# Side-chain substitutions in a minibinder against LSm1

The target was the U6 snRNA-associated Sm-like protein LSm1 from Tremellomycetes.

Target sequence: MDALIPFTTSGSLVDLVDKKVLVVLRDGRKLIGVLRSYDQFANFLLESTVERLYNGFEFADIDIGVLLIRGENVVALGEIDLIAEDEIPLRQIPLDEMRAKLAEVEVSYNVKD

Starting binder sequence: PKIRFNEEELKQSIKEYIEEDGLSEEEAYDYLYELLIDFLIIDGLLDEEEAEELFKKVIEKIKQ

All structures and changes in binding described here were predicted, not measured.

## Step 1: p.Ser13Tyr

The p.Ser13Tyr variant was predicted to bind more loosely than the starting design and was dropped. Ser13, in the binder's first helix, had only grazed target Arg26 and Val75. A bulky ring may not have fitted there, but the variant could not be placed reliably on the target.

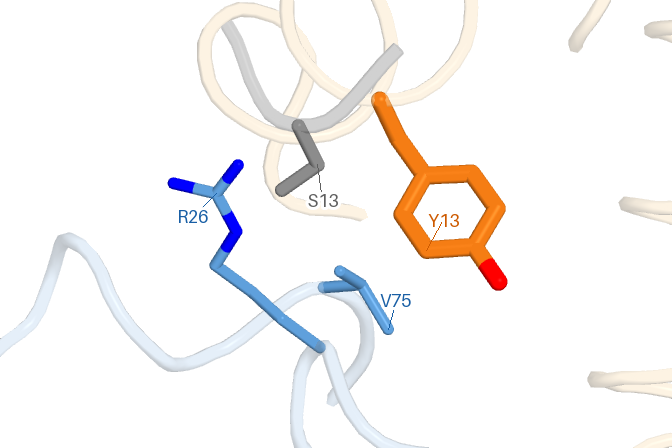
The p.Ser13Tyr site, with the old side chain in gray, the new one in orange, and target Arg26 and Val75 in blue. Here and below, any dashes link polar atoms that lie close in one sampled model; a bond that most other predictions lack is treated as absent in the text.

## Step 2: p.Phe5His/p.Tyr17Val/p.Tyr31Phe/p.Leu35Glu

With these four substitutions, predicted affinity fell sharply, and none was kept. Binder Phe5 had rested on target Ala76, and binder Leu35 on target Arg26 and Gly28. The two tyrosines had hydrogen-bonded to the target backbone at Arg26 and Asp27, which valine and phenylalanine side chains cannot do. No dependable complex emerged to show which loss mattered.

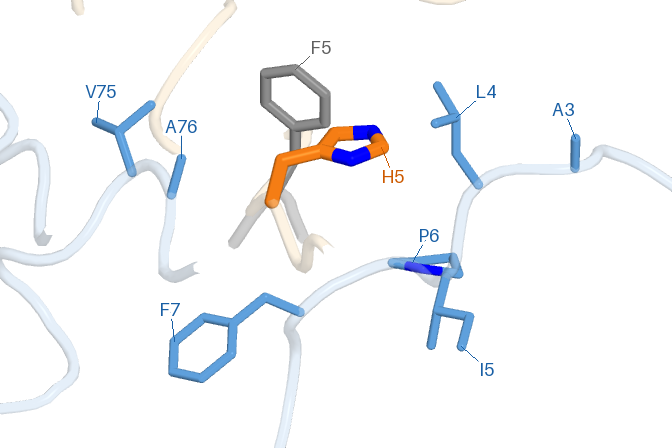
The p.Phe5His site with target Ile5, Phe7 and Ala76.

## Step 3: p.Leu35Gln

On its own, p.Leu35Gln brought a predicted loss of affinity and was set aside. A polar amide in the binder's second helix may have packed less well than leucine against target Arg26 and Gly28, although the new arrangement was uncertain.

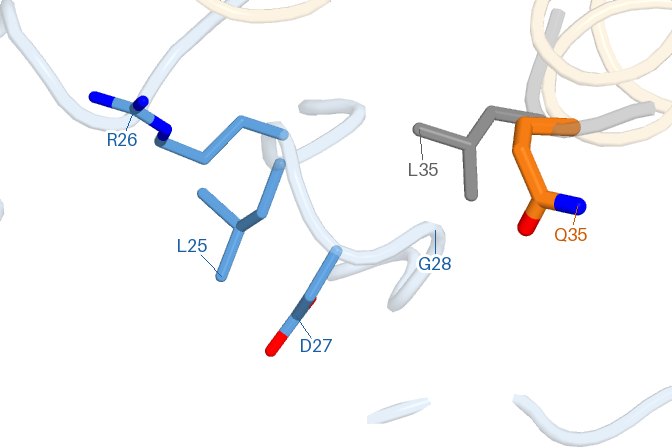
The p.Leu35Gln site with target Arg26, Asp27 and Gly28.

## Step 4: p.Arg4Asn/p.Asp43Glu

For p.Arg4Asn/p.Asp43Glu, computed binding was down, so the starting design stood. Arg4, in the binder's strand, had lain against target Ile5, Phe7 and Leu16 and hydrogen-bonded to the backbone of target Ser12. Binder Asp43 had hydrogen-bonded to target Tyr54. Asparagine was perhaps too short to replace arginine, but no trustworthy structure confirmed this.

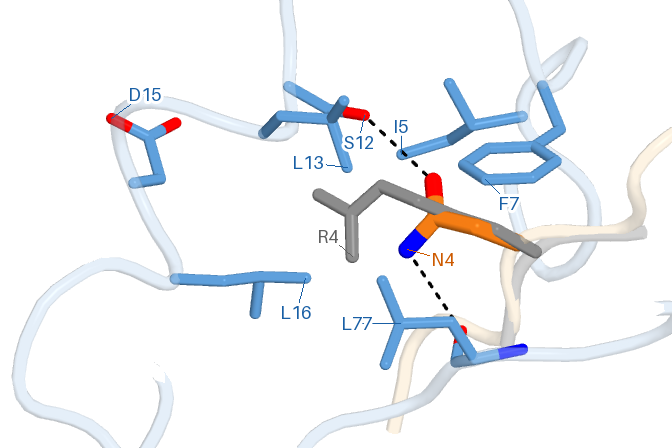
The p.Arg4Asn site with target Ile5, Phe7, Ser12 and Leu16.

## Step 5: p.Glu9Leu/p.Asp21Met

Predicted affinity following p.Glu9Leu/p.Asp21Met turned out about unchanged, and the pair was not adopted. In the binder's first helix, Glu9 had touched target Glu72, whereas leucine reached target Arg26 and Glu72 through Val75. Binder Met21 met target Val111, where aspartate had lacked a partner. The added contacts brought no evident benefit.

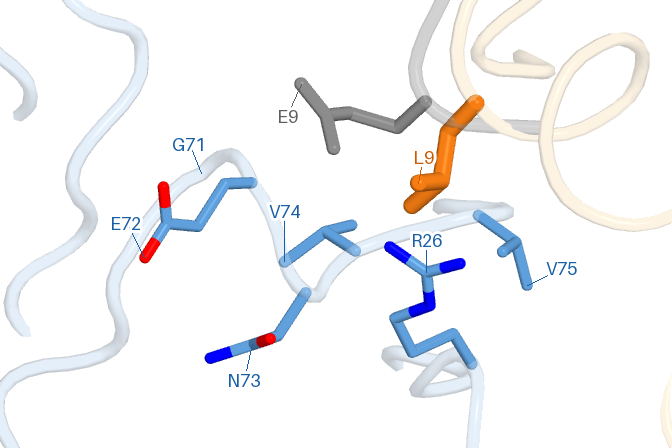
The p.Glu9Leu site with target Arg26, Glu72 and Val75.

## Step 6: p.Asp21Met/p.Leu35Gln/p.Leu40Phe/p.Asp43Glu

This variant was predicted to bind more tightly than the starting design and became the best design so far. In the binder's second helix, Leu40 had made no lasting contact, but phenylalanine reached target Leu22 and Ala76. Binder Glu43, one carbon longer than aspartate, kept the hydrogen bond to target Tyr54 and added a salt bridge to target Arg52, despite lying near the like charge of target Glu85.

The binder also shifted, its Phe39 leaving target Leu22, Val24 and Ala76 for Lys30 and Tyr54. Binder Met21 and Gln35 made little or no contact. Filling a hydrophobic patch and pairing charges plausibly explained the gain, though no single substitution could be credited.

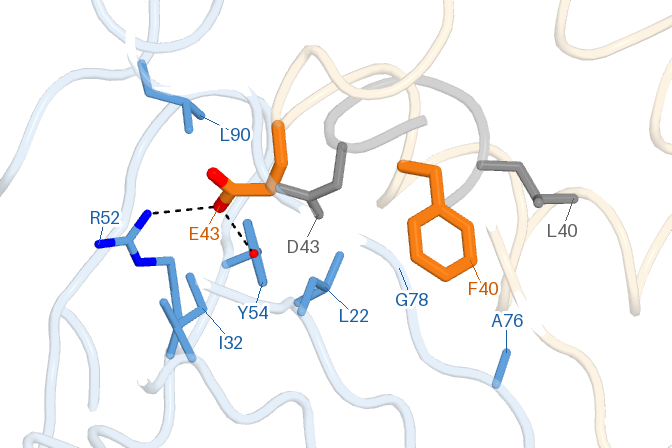
The p.Asp43Glu/p.Leu40Phe sites with target Leu22, Arg52, Tyr54 and Ala76.

## Step 7: p.Lys2Met/p.Leu45Tyr

With p.Lys2Met/p.Leu45Tyr, modelled affinity fell steeply, and both were rejected. Binder position 2 lost its salt bridge to target Asp15 and its backbone hydrogen bond to target Glu79. Tyr45, in a binder loop, hydrogen-bonded to the target backbone at Glu79 and Asp81, but binder Phe40 left target Ala76. The new bonds apparently did not repay these losses.

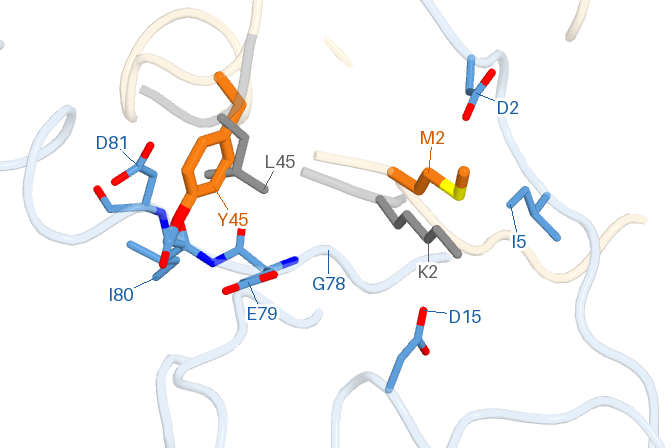
The p.Lys2Met/p.Leu45Tyr sites with target Asp15, Glu79 and Asp81.

## Step 8: p.Ile3Leu/p.Leu36Pro/p.Ile42Thr/p.Leu45Phe

This combination gave a large predicted loss of affinity and was discarded. Binder Leu36 had covered target Val24, and binder Ile42 target Tyr54 and Leu90. Proline may have broken the second helix while threonine reduced its nonpolar surface, but there was no reliable complex to inspect.

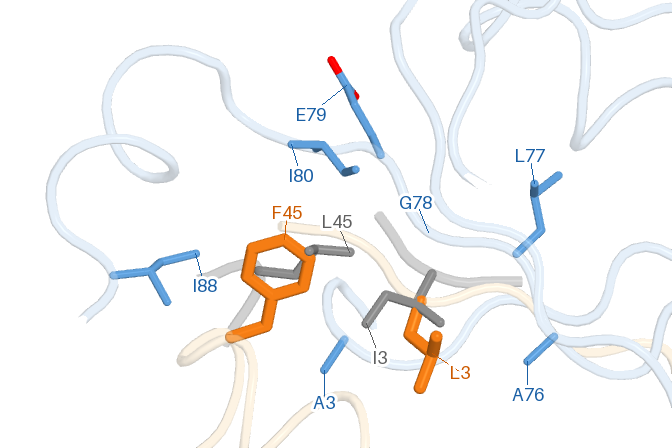
The p.Leu45Phe/p.Ile3Leu sites with target Leu77, Gly78, Glu79 and Ile80.

## Step 9: p.Ile42Leu/p.Leu45Ile

For p.Ile42Leu/p.Leu45Ile, predicted binding was up, and both were carried forward. Binder position 42 stayed on target Tyr54 and exchanged target Leu90 for Phe57. Binder position 45 added target Leu22 to its contacts with target Gly78 through Ile80. Because the swaps changed only branching, a better fit of shapes probably outweighed the loss of the salt bridge between binder Lys2 and target Asp15.

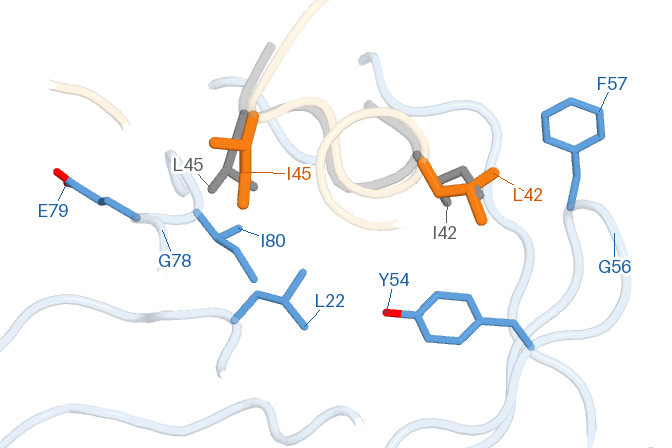
The p.Leu45Ile/p.Ile42Leu sites with target Leu22, Tyr54, Phe57 and Ile80.

## Step 10: p.Glu9Leu

Computed affinity following p.Glu9Leu turned out higher, and the substitution was kept. Binder Glu9 had formed a salt bridge with target Arg26. Leucine instead settled against the nonpolar target Val75, while binder Gln12 gave the arginine a hydrogen bond, perhaps compensating for the lost charge. The same substitution had shown no benefit alongside p.Asp21Met in step 5, suggesting that its value depended on the surrounding interface.

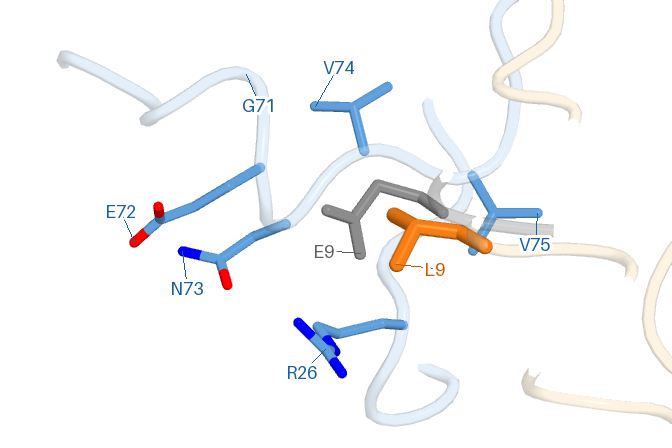
The p.Glu9Leu site with target Arg26, Glu72 and Val75.

## Step 11: p.Arg4Ala/p.Phe5Met/p.Asn6Glu/p.Phe40Val

This variant was expected to bind more loosely than the best design so far and was dropped. The binder's strand still made backbone hydrogen bonds, but its position 4 lost target Phe7, Ser12 and Leu16. Binder Val40 fell short of target Leu22, Val24, Ala76 and Leu77, which phenylalanine had covered. The smaller side chains probably left both surfaces underfilled.

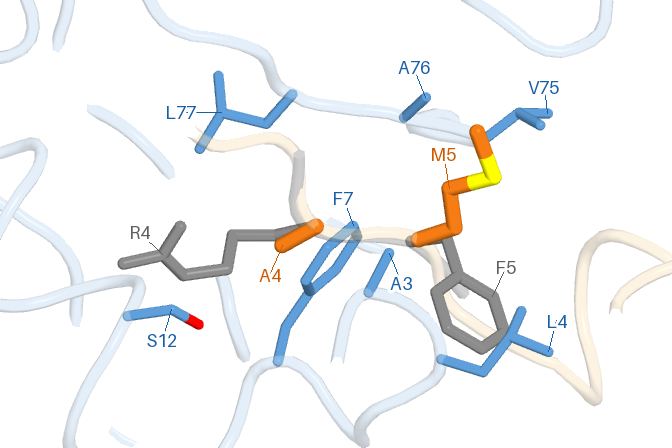
The p.Arg4Ala/p.Phe5Met sites with target Phe7, Ser12, Ala76 and Leu77.

## Step 12: p.Arg4Asn/p.Phe5Tyr/p.Asn6Pro/p.Phe39Pro

With these substitutions, predicted affinity fell greatly, and none was retained. Binder positions 4 to 6 lost their backbone hydrogen bonds to target Ile5, Phe7, Val75 and Leu77. Proline lacks a backbone amide hydrogen, so binder Pro6 may have helped undo the strand pairing. Binder Pro39 still touched target Lys30 and Tyr54 but may have strained its helix.

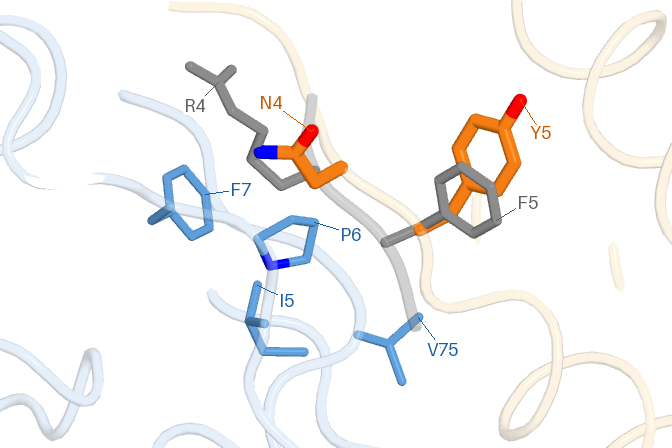
The p.Arg4Asn/p.Phe5Tyr sites with target Ile5, Phe7 and Val75, the old binder superimposed on the new pose.

## Step 13: p.Lys2Ile/p.Gln35Val/p.Phe40Asn/p.Leu54Val

This set produced a large predicted affinity loss and was rejected. Binder Ile2 lacked lysine's backbone hydrogen bond to target Glu79, and the small, polar binder Asn40 merely brushed target Leu22 and Gly78. Binder positions 35 and 54 kept their partners, making the other two the likelier causes.

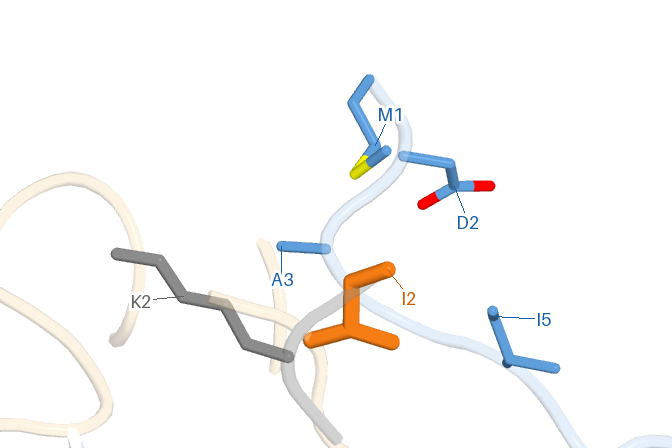
The p.Lys2Ile site with target Asp2, Ala3 and Ile5.

## Step 14: p.Lys2Glu/p.Leu10Phe/p.Phe40Tyr/p.Glu43Gln

Here computed binding was far down, and the best design so far stood. No convincing complex was obtained. Neutral binder Gln43 could not have kept the salt bridge to target Arg52, and binder Tyr40 added a hydroxyl to a ring that had faced nonpolar residues. Either may have contributed.

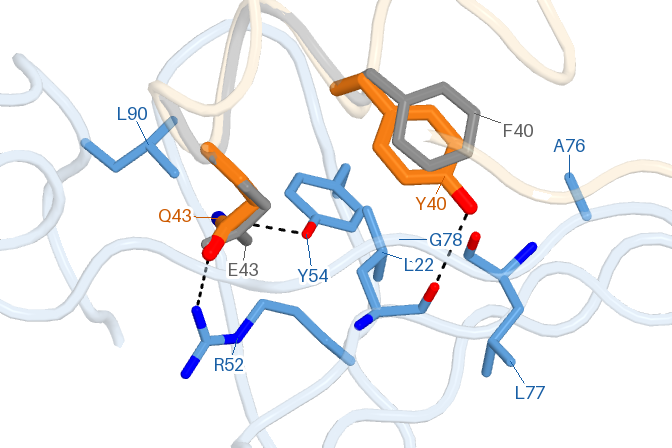
The p.Glu43Gln/p.Phe40Tyr sites with target Leu22, Arg52, Tyr54 and Ala76.

## Step 15: p.Gln35Phe/p.Phe40His

Predicted affinity following p.Gln35Phe/p.Phe40His turned out much lower, and the pair was discarded. Unlike the loosely engaged glutamine, binder Phe35 lay against target Val24, Arg26, Gly28 and Val75. Binder His40, however, retained only target Leu22, suggesting that a smaller, more polar ring suited the hydrophobic patch poorly.

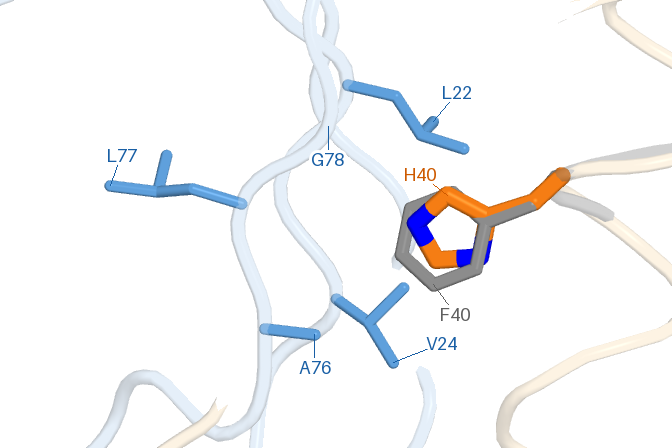
The p.Phe40His site with target Leu22, Val24, Ala76 and Leu77.

## Step 16: p.Leu10Phe/p.Leu42Ile

The p.Leu10Phe/p.Leu42Ile variant was modelled as a looser binder than the best design so far and was not kept. Binder Phe10 touched target Val75 as leucine had, while binder Ile42 lost target Phe57. This agreed with step 9, although neither step isolated position 42.

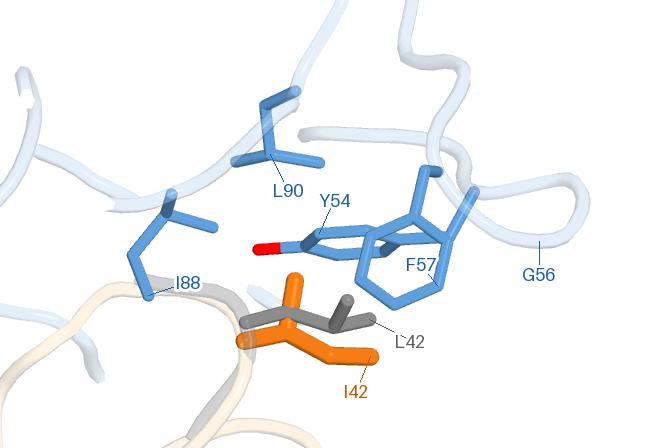
The p.Leu42Ile site with target Tyr54, Phe57 and Leu90.

## Step 17: p.Pro1Met/p.Ile3Trp/p.Arg4Val/p.Phe40Tyr

With this combination, expected affinity fell markedly, and it was dropped. Binder Ile3 had paired with the backbone of target Ala3 and Ile5, whereas tryptophan sat at target Thr9 and Ser10. Binder Val4 lacked arginine's hydrogen bond to target Ser12. Binder Tyr40 hydrogen-bonded to the target backbone at Leu77 and Gly78 but lost target Val24. The rearranged strand pairing may have cost more than the new bonds returned.

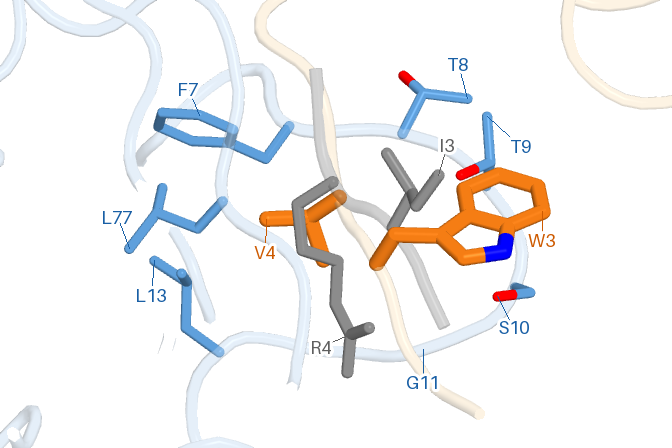
The p.Arg4Val/p.Ile3Trp sites with target Phe7, Thr9, Ser10 and Leu77.

## Step 18: p.Phe5Val/p.Phe39Leu

The pair p.Phe5Val/p.Phe39Leu led to a large predicted loss of affinity and was rejected. Binder position 5 lost its packing against target Leu4, Ile5 and Pro6 and its backbone hydrogen bond to target Phe7. Binder Leu39 kept phenylalanine's partners and added target Leu22, so the strand seemed the likelier source of the loss.

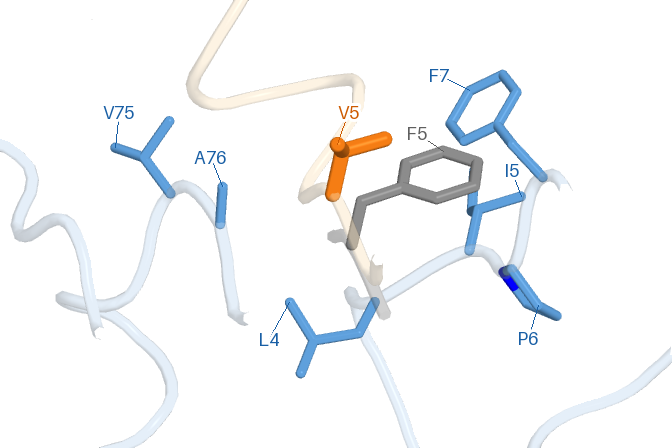
The p.Phe5Val site with target Leu4, Ile5, Pro6 and Phe7.

## Step 19: p.Glu43Val

For p.Glu43Val, predicted binding was sharply down, so glutamate stayed. Valine touched target Leu22 and Ile80 but could form neither the salt bridge to target Arg52 nor the hydrogen bond to target Tyr54. Since it was the only substitution, those polar interactions were probably important.

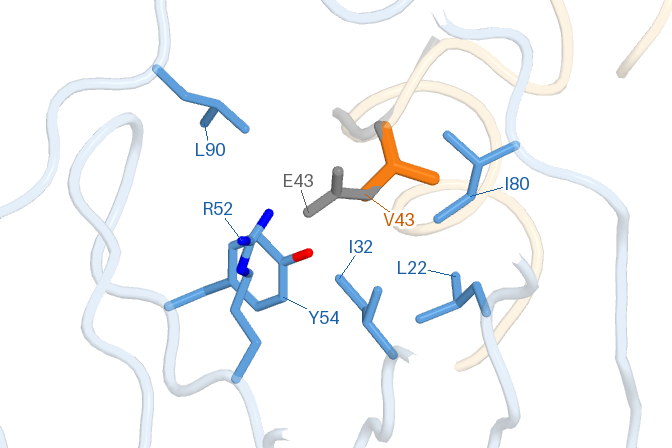
The p.Glu43Val site with target Leu22, Arg52, Tyr54 and Ile80.

## The resulting design

The best design overall came from step 10 and carried p.Glu9Leu/p.Asp21Met/p.Leu35Gln/p.Leu40Phe/p.Ile42Leu/p.Asp43Glu/p.Leu45Ile. It was predicted to bind far better than the starting design, with a confidently modelled interface.

Final binder sequence: PKIRFNEELLKQSIKEYIEEMGLSEEEAYDYLYEQLIDFFILEGILDEEEAEELFKKVIEKIKQ

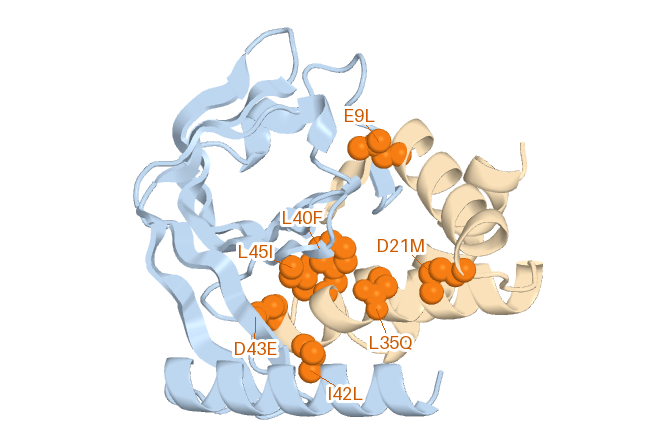
The whole final complex, with the target in pale blue, the binder in pale orange, and side chains that differ from the start as orange spheres.

## What LSm1 wanted from a binder

The predictions favored a binder whose residues 2 to 6 paired, backbone to backbone, with both the target's amino-terminal segment and its Val75 to Glu79 strand. Within that stretch of the binder, they preferred a long, hydrogen-bonding Arg4 and an aromatic Phe5.

On the binder's second helix, they favored Phe40 over the hydrophobic patch of target Leu22, Val24, Ala76 and Leu77, and a Glu43 carboxylate reaching target Arg52 and Tyr54. Aliphatic side chains completed the interface: binder Leu9 by target Val75, binder Leu42 by target Phe57, and binder Ile45 by target Leu22 and Ile80.

The predictions disfavored tyrosine at binder position 13 and valine at 43, each tested alone. On the less direct evidence of combined substitutions, they also argued against shortening binder Arg4, replacing its Phe5, putting a smaller or more polar residue at position 40, and introducing proline into its strand or second helix.